Side-chain edits in a nanobody against a DUF3572 protein

The surface this nanobody covers on the DUF3572 domain-containing protein from Hyphomicrobiales is mostly helical. It is rich in alanine and leucine, with polar and charged side chains scattered among them.

Target sequence, possibly one domain of the protein: MNSSEETAIAILGWLANEPELLGRFLALTGTDPSSLRHAAADPGFLAGVVDFLMGHEPTLLAFCAATGTRPEDVVRAHAVLSGPDNPGDF

Starting nanobody: EVQLVESGGGVVQPGGSLRLSCAASGFIFRIGPAYWYRQAAGIERELIASILTEEFTDHVDSVKGRFTISRDNSENTMYLQMNSLRAEDTGLYYCTAILRKPSGGSRRYRLYWGQGTLVTVSS

The two are predicted to dock like this:
């Protein structure tokens, strides 16, 4: 497991303990349970989790403060997980 | 040190039931998002059930209505109740979960995999 995947895993674990933020995540994804079917080891799913945080700066900063993660590490994780090899990029 | 251990697998006749357990050992605060996979011979490992919270669980169509994922954080254990078992349910069942440790800063949340427990459905 690389450090970018570890960062995404931490986001998911943190989010699952934040009822209001978890609710917003599920609402923004259309609350489709199928978005939860992917394993935490699926790079596409992990990229989506990081993207959710990156789309709302106050949430990103809250995660970083709660876990000691630097914002640049989240930005790097997003870039790695969503890089040129990600299906659907052109 | 921290690990997930599956149990409850075995040999059962079609139509039977099994309850798989996945216990977290070591110093952990809770089990977070968790998943069950299965792998039959010659087939890629497949996700079959997921639990994010008790209100948000999901099961793939092939097991929906027969299998139920749950967890009990007072026991640091998650479960898969398997009913109405069929021959095609035979395989190695793995649990995986994000475990929250009481401390550890940014490493407090990590993904763990169990070693697997074998389920054989045979007439």
């Amino acid at each position: 497991m690389n450090s970018s995947e570890e960062t995404a895993i931490a986001i998911l674990g943190w989010l699952a303990n934040e009822p209001e933020l978890l609710g917003r995540f599920l609402a923004l994804t259309g609350t489709d349970p199928s978005s939860l079917r992917h394993a935490a080891a699926d790079p596409g799913f992990l990229a989506g989790v990081v993207d959710f945080l990156m789309g709302h700066e106050p949430t990103l900063l809250a995660f970083c403060a709660a876990t000691g993660t630097r914002p640049e590490d989240v930005v790097r994780a997003h870039a790695v997980l969503s890089g040129p090899d990600n299906p659907g990029d052109f | 040190e921290v690990q997930l251990v599956e149990s409850g697998g075995g040999v059962v006749q079609p139509g039977g039931s099994l309850r798989l357990s996945c216990a977290a050992s070591g110093f952990i605060f809770r089990i977070g998002p968790a998943y069950w996979y299965r792998q039959a011979a010659g087939i890629e490992r497949e996700l079959i059930a997921s639990i994010l919270t008790e209100e948000f669980t999901d099961h793939v169509d092939s097991v929906k209505g027969r299998f139920t994922i749950s967890r009990d954080n007072s026991e640091n254990t998650m479960y898969l109740q398997m009913n109405s078992l069929r021959a095609e349910d035979t395989g190695l069942y793995y649990c995986t979960a994000i475990l929250r440790k009481p401390s550890g800063g940014s490493r407090r949340y990590r993904l763990y995999w169990g070693q697997g427990t074998l389920v054989t459905v045979s007439s």

Every structure and binding outcome here comes from a predictive model, and none has been measured. Numbering runs sequentially along each chain, without an antibody scheme. Each mutant is made from the best design so far, the parent, and compared with it.

1. R100->S and L111->I both sit in CDR3, where R100 grazes target N17 and L111 rests against target M1, I9 and A40. The pair is predicted to impair binding, and the parent stays. The mutant has no reliable pose, and the effects of the two edits cannot be separated.

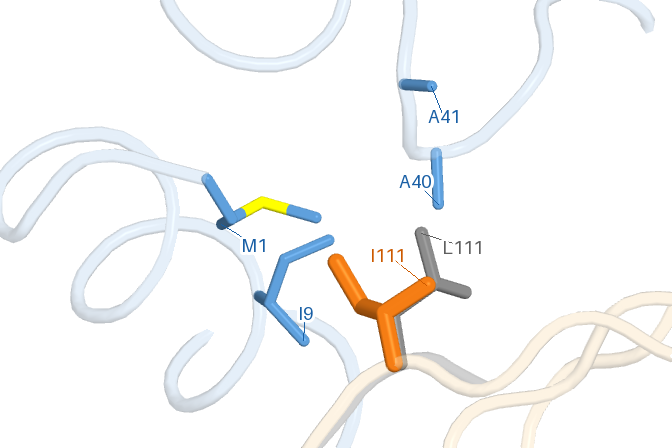
L111->I overlaid on the parent's pose near target M1, I9 and A40, with the old side chain gray, the new one orange and target residues blue. Each close-up shows one of several predicted models, with close polar atoms joined by dashes; a bond that most other predictions lack is treated as absent in the text.

2. R107->V replaces a CDR3 arginine that has no stable contact with the target. Computed binding goes up, making this the parent. The valine brushes target A66 and T67, although some framework contacts and the backbone hydrogen bond from binder S106 to target T67 disappear. A compact nonpolar group may suit this patch better than a long charged one.

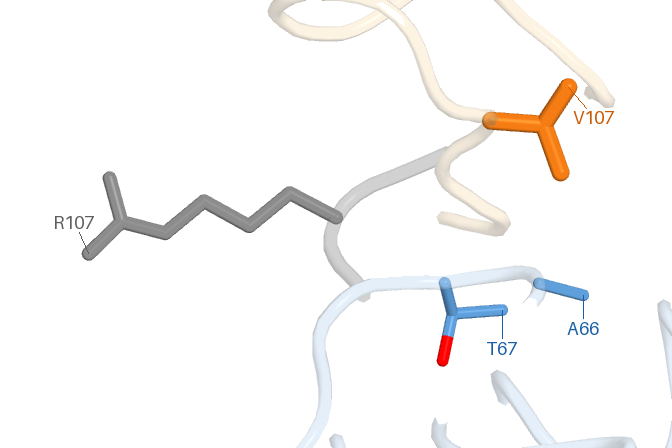
R107->V beside target A66 and T67.

3. R100->D reverses the charge of the CDR3 residue that grazes target N17. It is predicted to improve binding and is carried forward. The aspartate hydrogen-bonds to N17, and binder R30 now also packs against that residue. A short acceptor probably fits the asparagine's amide better than arginine does.

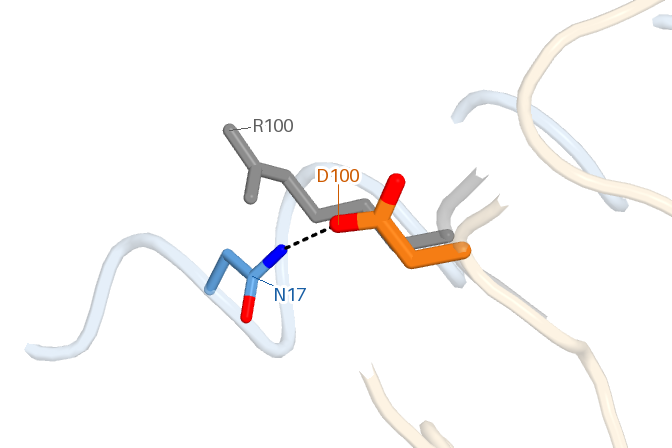
R100->D next to target N17.

4. S106->V changes a CDR3 serine with no lasting target contact in this parent. Computed binding rises, and the edit is kept. The valine lies against target A66 and T67, and binder V107 gains a backbone hydrogen bond to A66, while binder Y109 loses a hydrogen bond to target N17. The branched side chain may both cover the patch and favor an extended loop backbone.

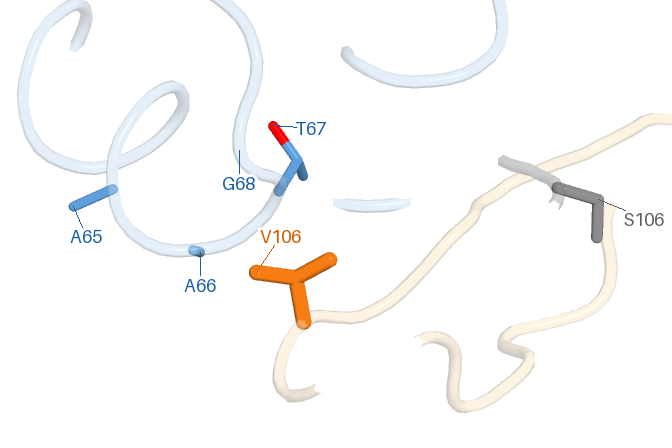
S106->V with target A65, A66, T67 and G68.

5. F56->V shrinks a CDR2 residue that leans on target L26. Predicted binding is essentially unchanged, so the parent stays. Valine still reaches L26, suggesting that this contact does not need a ring.

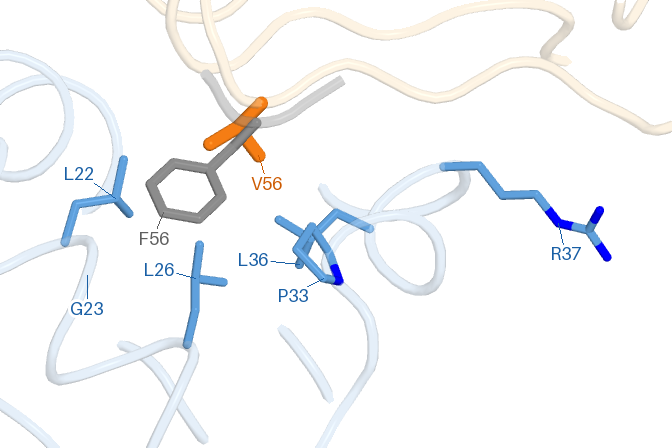
F56->V among target L22, L26, P33 and L36.

6. V106->H puts a polar ring where the CDR3 valine covers target A66 and T67. Computed binding goes down, and valine is retained. Histidine only skims target A10, T67 and T69, and the backbone bond from binder V107 to target A66 is lost. The larger ring probably keeps the loop from lying close.

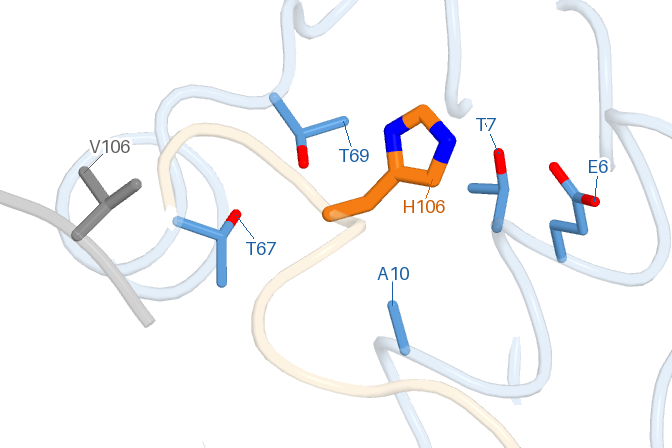
V106->H near target A10, T67 and T69.

7. H59->Y alters a CDR2 residue with no consistent partner on the target. Computed binding holds level, and the edit is not kept. Tyrosine lightly touches target S34 and L36, and other contacts appear, including a hydrogen bond from binder Y35 to the backbone of target H38. Extra contacts need not mean a better design.

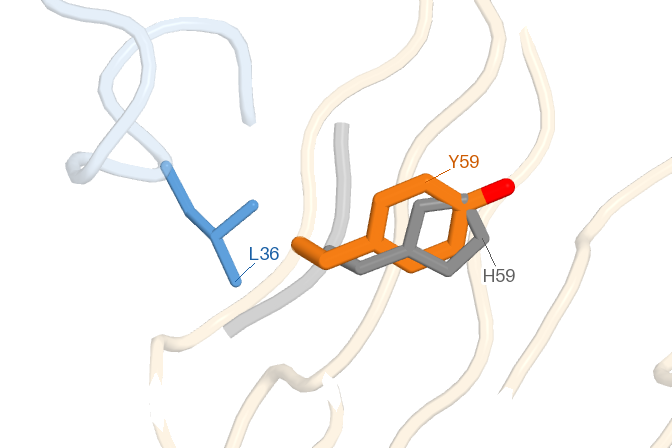
H59->Y beside target L36.

8. R30->T shortens a CDR1 arginine that lies against target N17 and hydrogen-bonds to it. Predicted binding hardly moves, leaving the parent in place. Threonine makes no stable contact, and binder D100 also loses its bond to N17. New packing, of binder L52 against target H38 and binder L111 against target I9, may compensate.

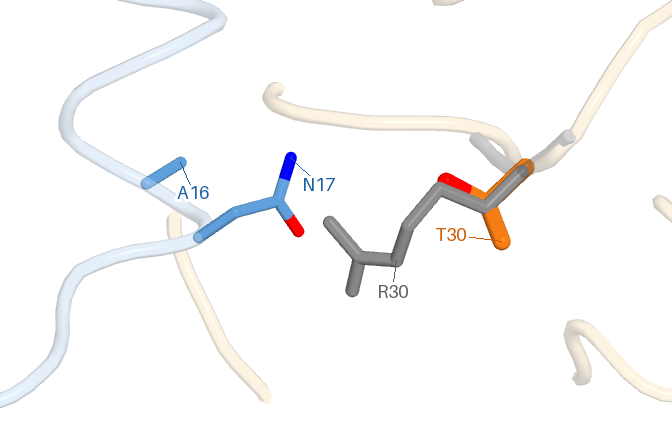
R30->T near target A16 and N17.

9. P33->A edits the CDR1 proline seated on target L12, G13 and A16. Computed binding drops sharply, so proline stays. The model cannot place the mutant with confidence. The proline ring plausibly fills the shallow space beside the target's glycine while stiffening CDR1, and alanine would do less of both.

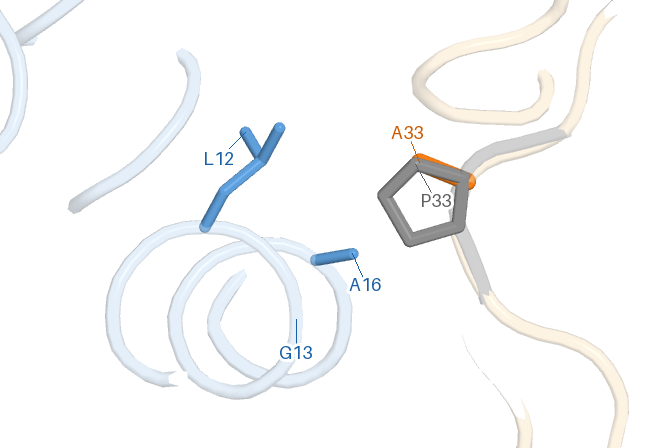
P33->A overlaid on the parent's pose at target L12, G13 and A16.

10. Y35->I and V107->Y come together. In CDR1, Y35 rests on target A40, and in CDR3, V107 shares a backbone hydrogen bond with target A66. The combination is predicted to impair binding and is dropped. I35 only grazes A40, while Y107 trades the backbone bond for a faint contact with target E6. Binder P33, D100 and V106 also lose contacts, though L52 and F56 gain some. The binder seems to shift, and either edit could be responsible.

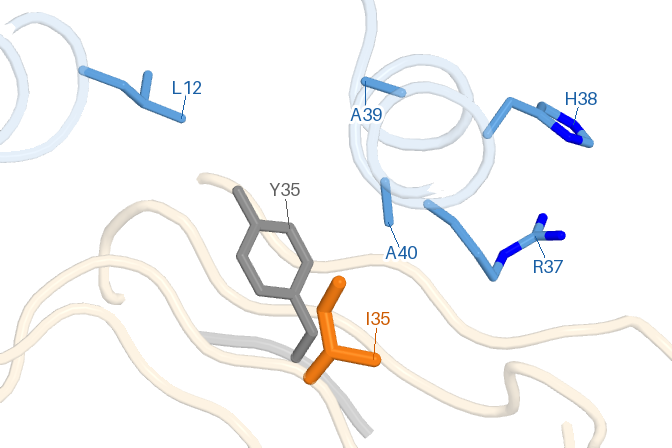
Y35->I near target H38, A39 and A40.

11. Y109->K replaces the CDR3 tyrosine spanning target A10, G13, W14 and T67. A large fall in computed binding follows, and the parent stays. No dependable pose emerges. A flexible, charged chain is probably a poor substitute for a flat ring on this mostly nonpolar surface.

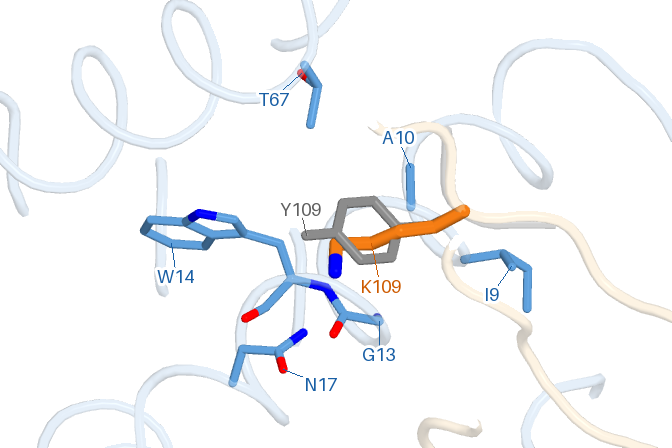
Y109->K overlaid on the parent's pose at target A10, G13, W14 and T67.

12. D58->I puts a nonpolar residue at a CDR2 position that only brushes target S34 in this parent. It is predicted to impair binding severely and is set aside. There is no trustworthy pose, and so light a contact does not explain the loss. In the starting design, however, D58 forms a salt bridge with target R37, so its charge may matter.

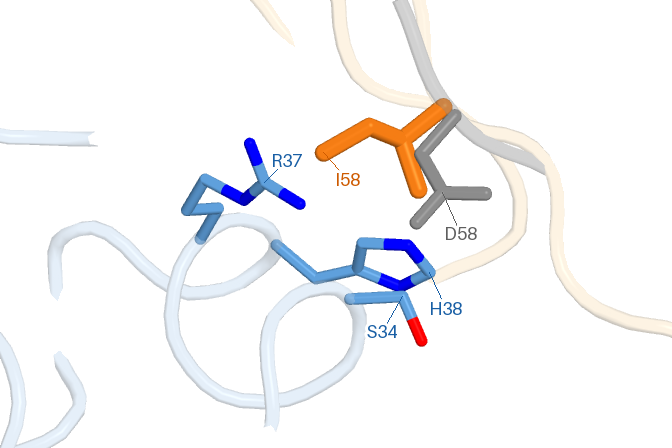
D58->I overlaid on the parent's pose near target S34, R37 and H38.

13. D58->L puts leucine in place of the same aspartate beside target S34. Computed binding goes down steeply, and aspartate remains. This mutant also lacks a reliable pose. Since two differently branched side chains fare alike, losing the carboxylate is a likelier cause than one awkward shape.

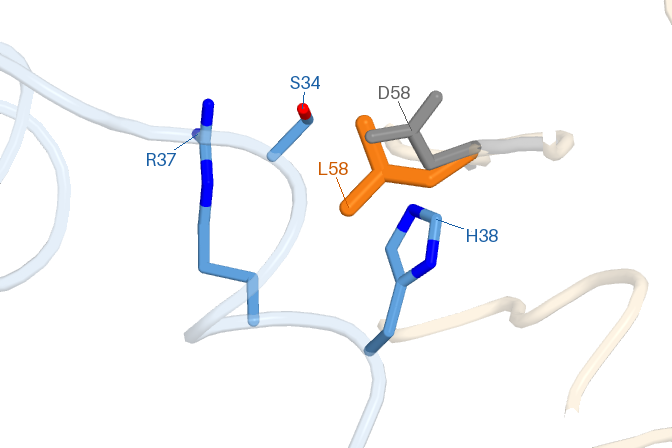
D58->L overlaid on the parent's pose near target S34, R37 and H38.

14. D100->R and V106->P change the CDR3 residues that, respectively, hydrogen-bond to target N17 and cover target A66 and T67. Together they are predicted to impair binding greatly, and neither is kept. The mutant's placement is uncertain. Arginine reverses the favorable edit of mutant 3, and proline may distort the loop, but their shares of the loss are unknown.

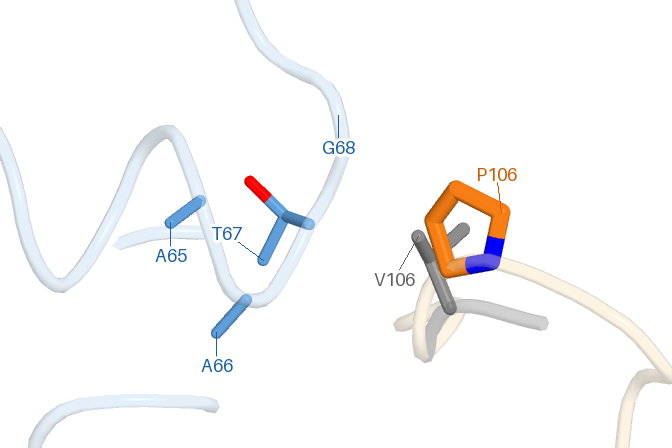
V106->P with target A65, A66, T67 and G68.

15. F56->V and K101->L combine an edit at the CDR2 contact with target L26 and one at a CDR3 lysine with no stable target contact. Computed binding goes up, and both pass into the parent. V56 still meets L26, L101 has no steady partner, and binder R30 stops packing against target N17. F56->V alone is neutral on the same parent in mutant 5, which points to K101->L, alone or in combination. The contacts do not explain the gain.

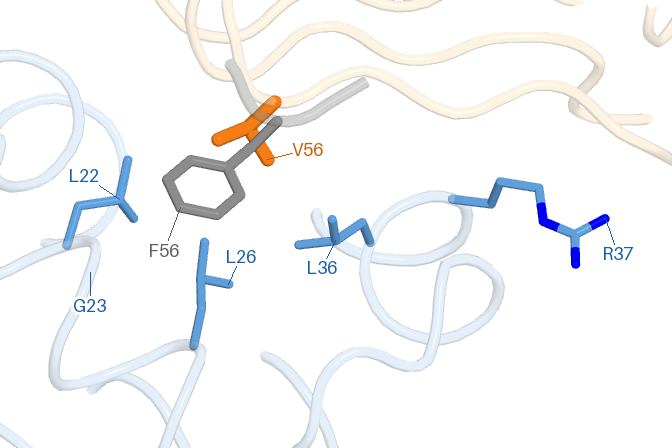
F56->V among target L22, L26 and L36.

16. Y109->V puts a small nonpolar residue where the CDR3 ring covers target A10, G13, W14 and T67. Computed binding falls far below the parent's, so tyrosine stays. No convincing pose is found. Taken with the lysine result, this suggests that the position needs a broad side chain and that nonpolar character alone is insufficient.

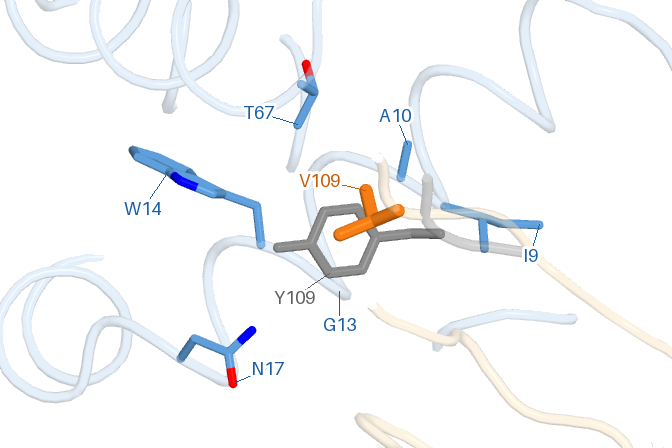
Y109->V at target A10, G13, W14 and T67.

17. I98->F enlarges a CDR3 residue nestled against target I9, L12 and G13. The edit is predicted to impair binding heavily, and the parent stands. The model settles on no clear pose. This spot is probably too tight for a rigid phenyl ring.

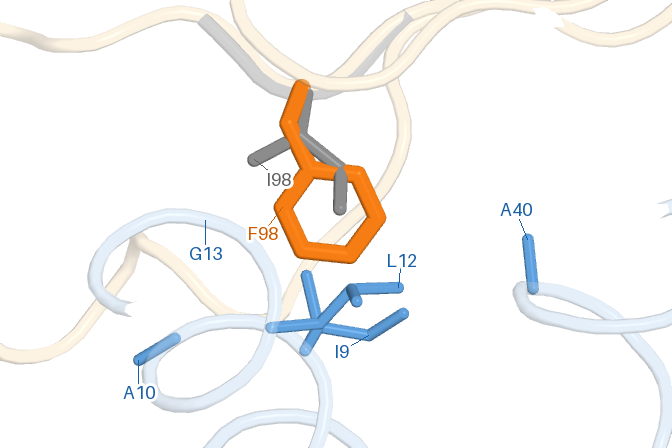
I98->F overlaid on the parent's pose at target I9, L12 and G13.

The best design overall is mutant 15, which carries F56->V, R100->D, K101->L, S106->V and R107->V. Its predicted binding is far better than the start's, and its interface is modelled with confidence.

Final nanobody: EVQLVESGGGVVQPGGSLRLSCAASGFIFRIGPAYWYRQAAGIERELIASILTEEVTDHVDSVKGRFTISRDNSENTMYLQMNSLRAEDTGLYYCTAILDLPSGGVVRYRLYWGQGTLVTVSS

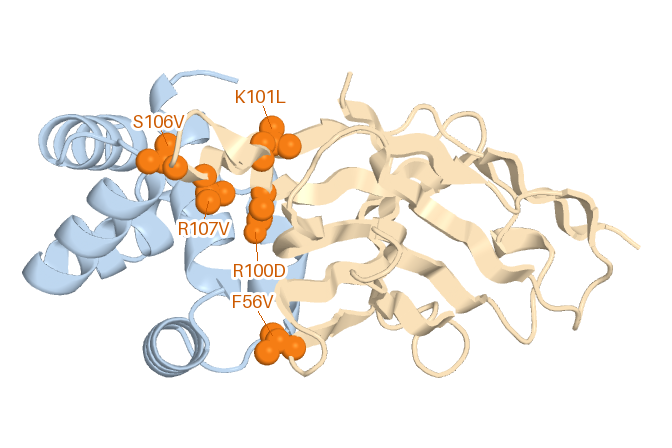
The whole final complex, with the target pale blue, the binder pale orange and side chains that differ from the start as orange spheres.

For this target, the predictions favor closely fitted, largely nonpolar cover over the helix around target G13. Binder P33, I98 and Y109 supply it with a compact ring, a branched aliphatic chain and a broad aromatic face. Binder Y35 and L111 extend the cover to target A40, though neither is edited alone. Binder L52 and V56 meet the leucine patch at target L22 and L26, where valine serves as well as phenylalanine at binder position 56.

Around that core, the predictions favor aspartate at binder position 58, facing target R37, and at binder position 100, facing target N17. They also favor valines at binder positions 106 and 107, beside target A66 and T67, and apparently leucine at binder position 101, for unclear reasons. In the binder, they argue against trimming P33 to alanine, enlarging I98 to phenylalanine, removing the Y109 ring, making D58 nonpolar or placing histidine at 106.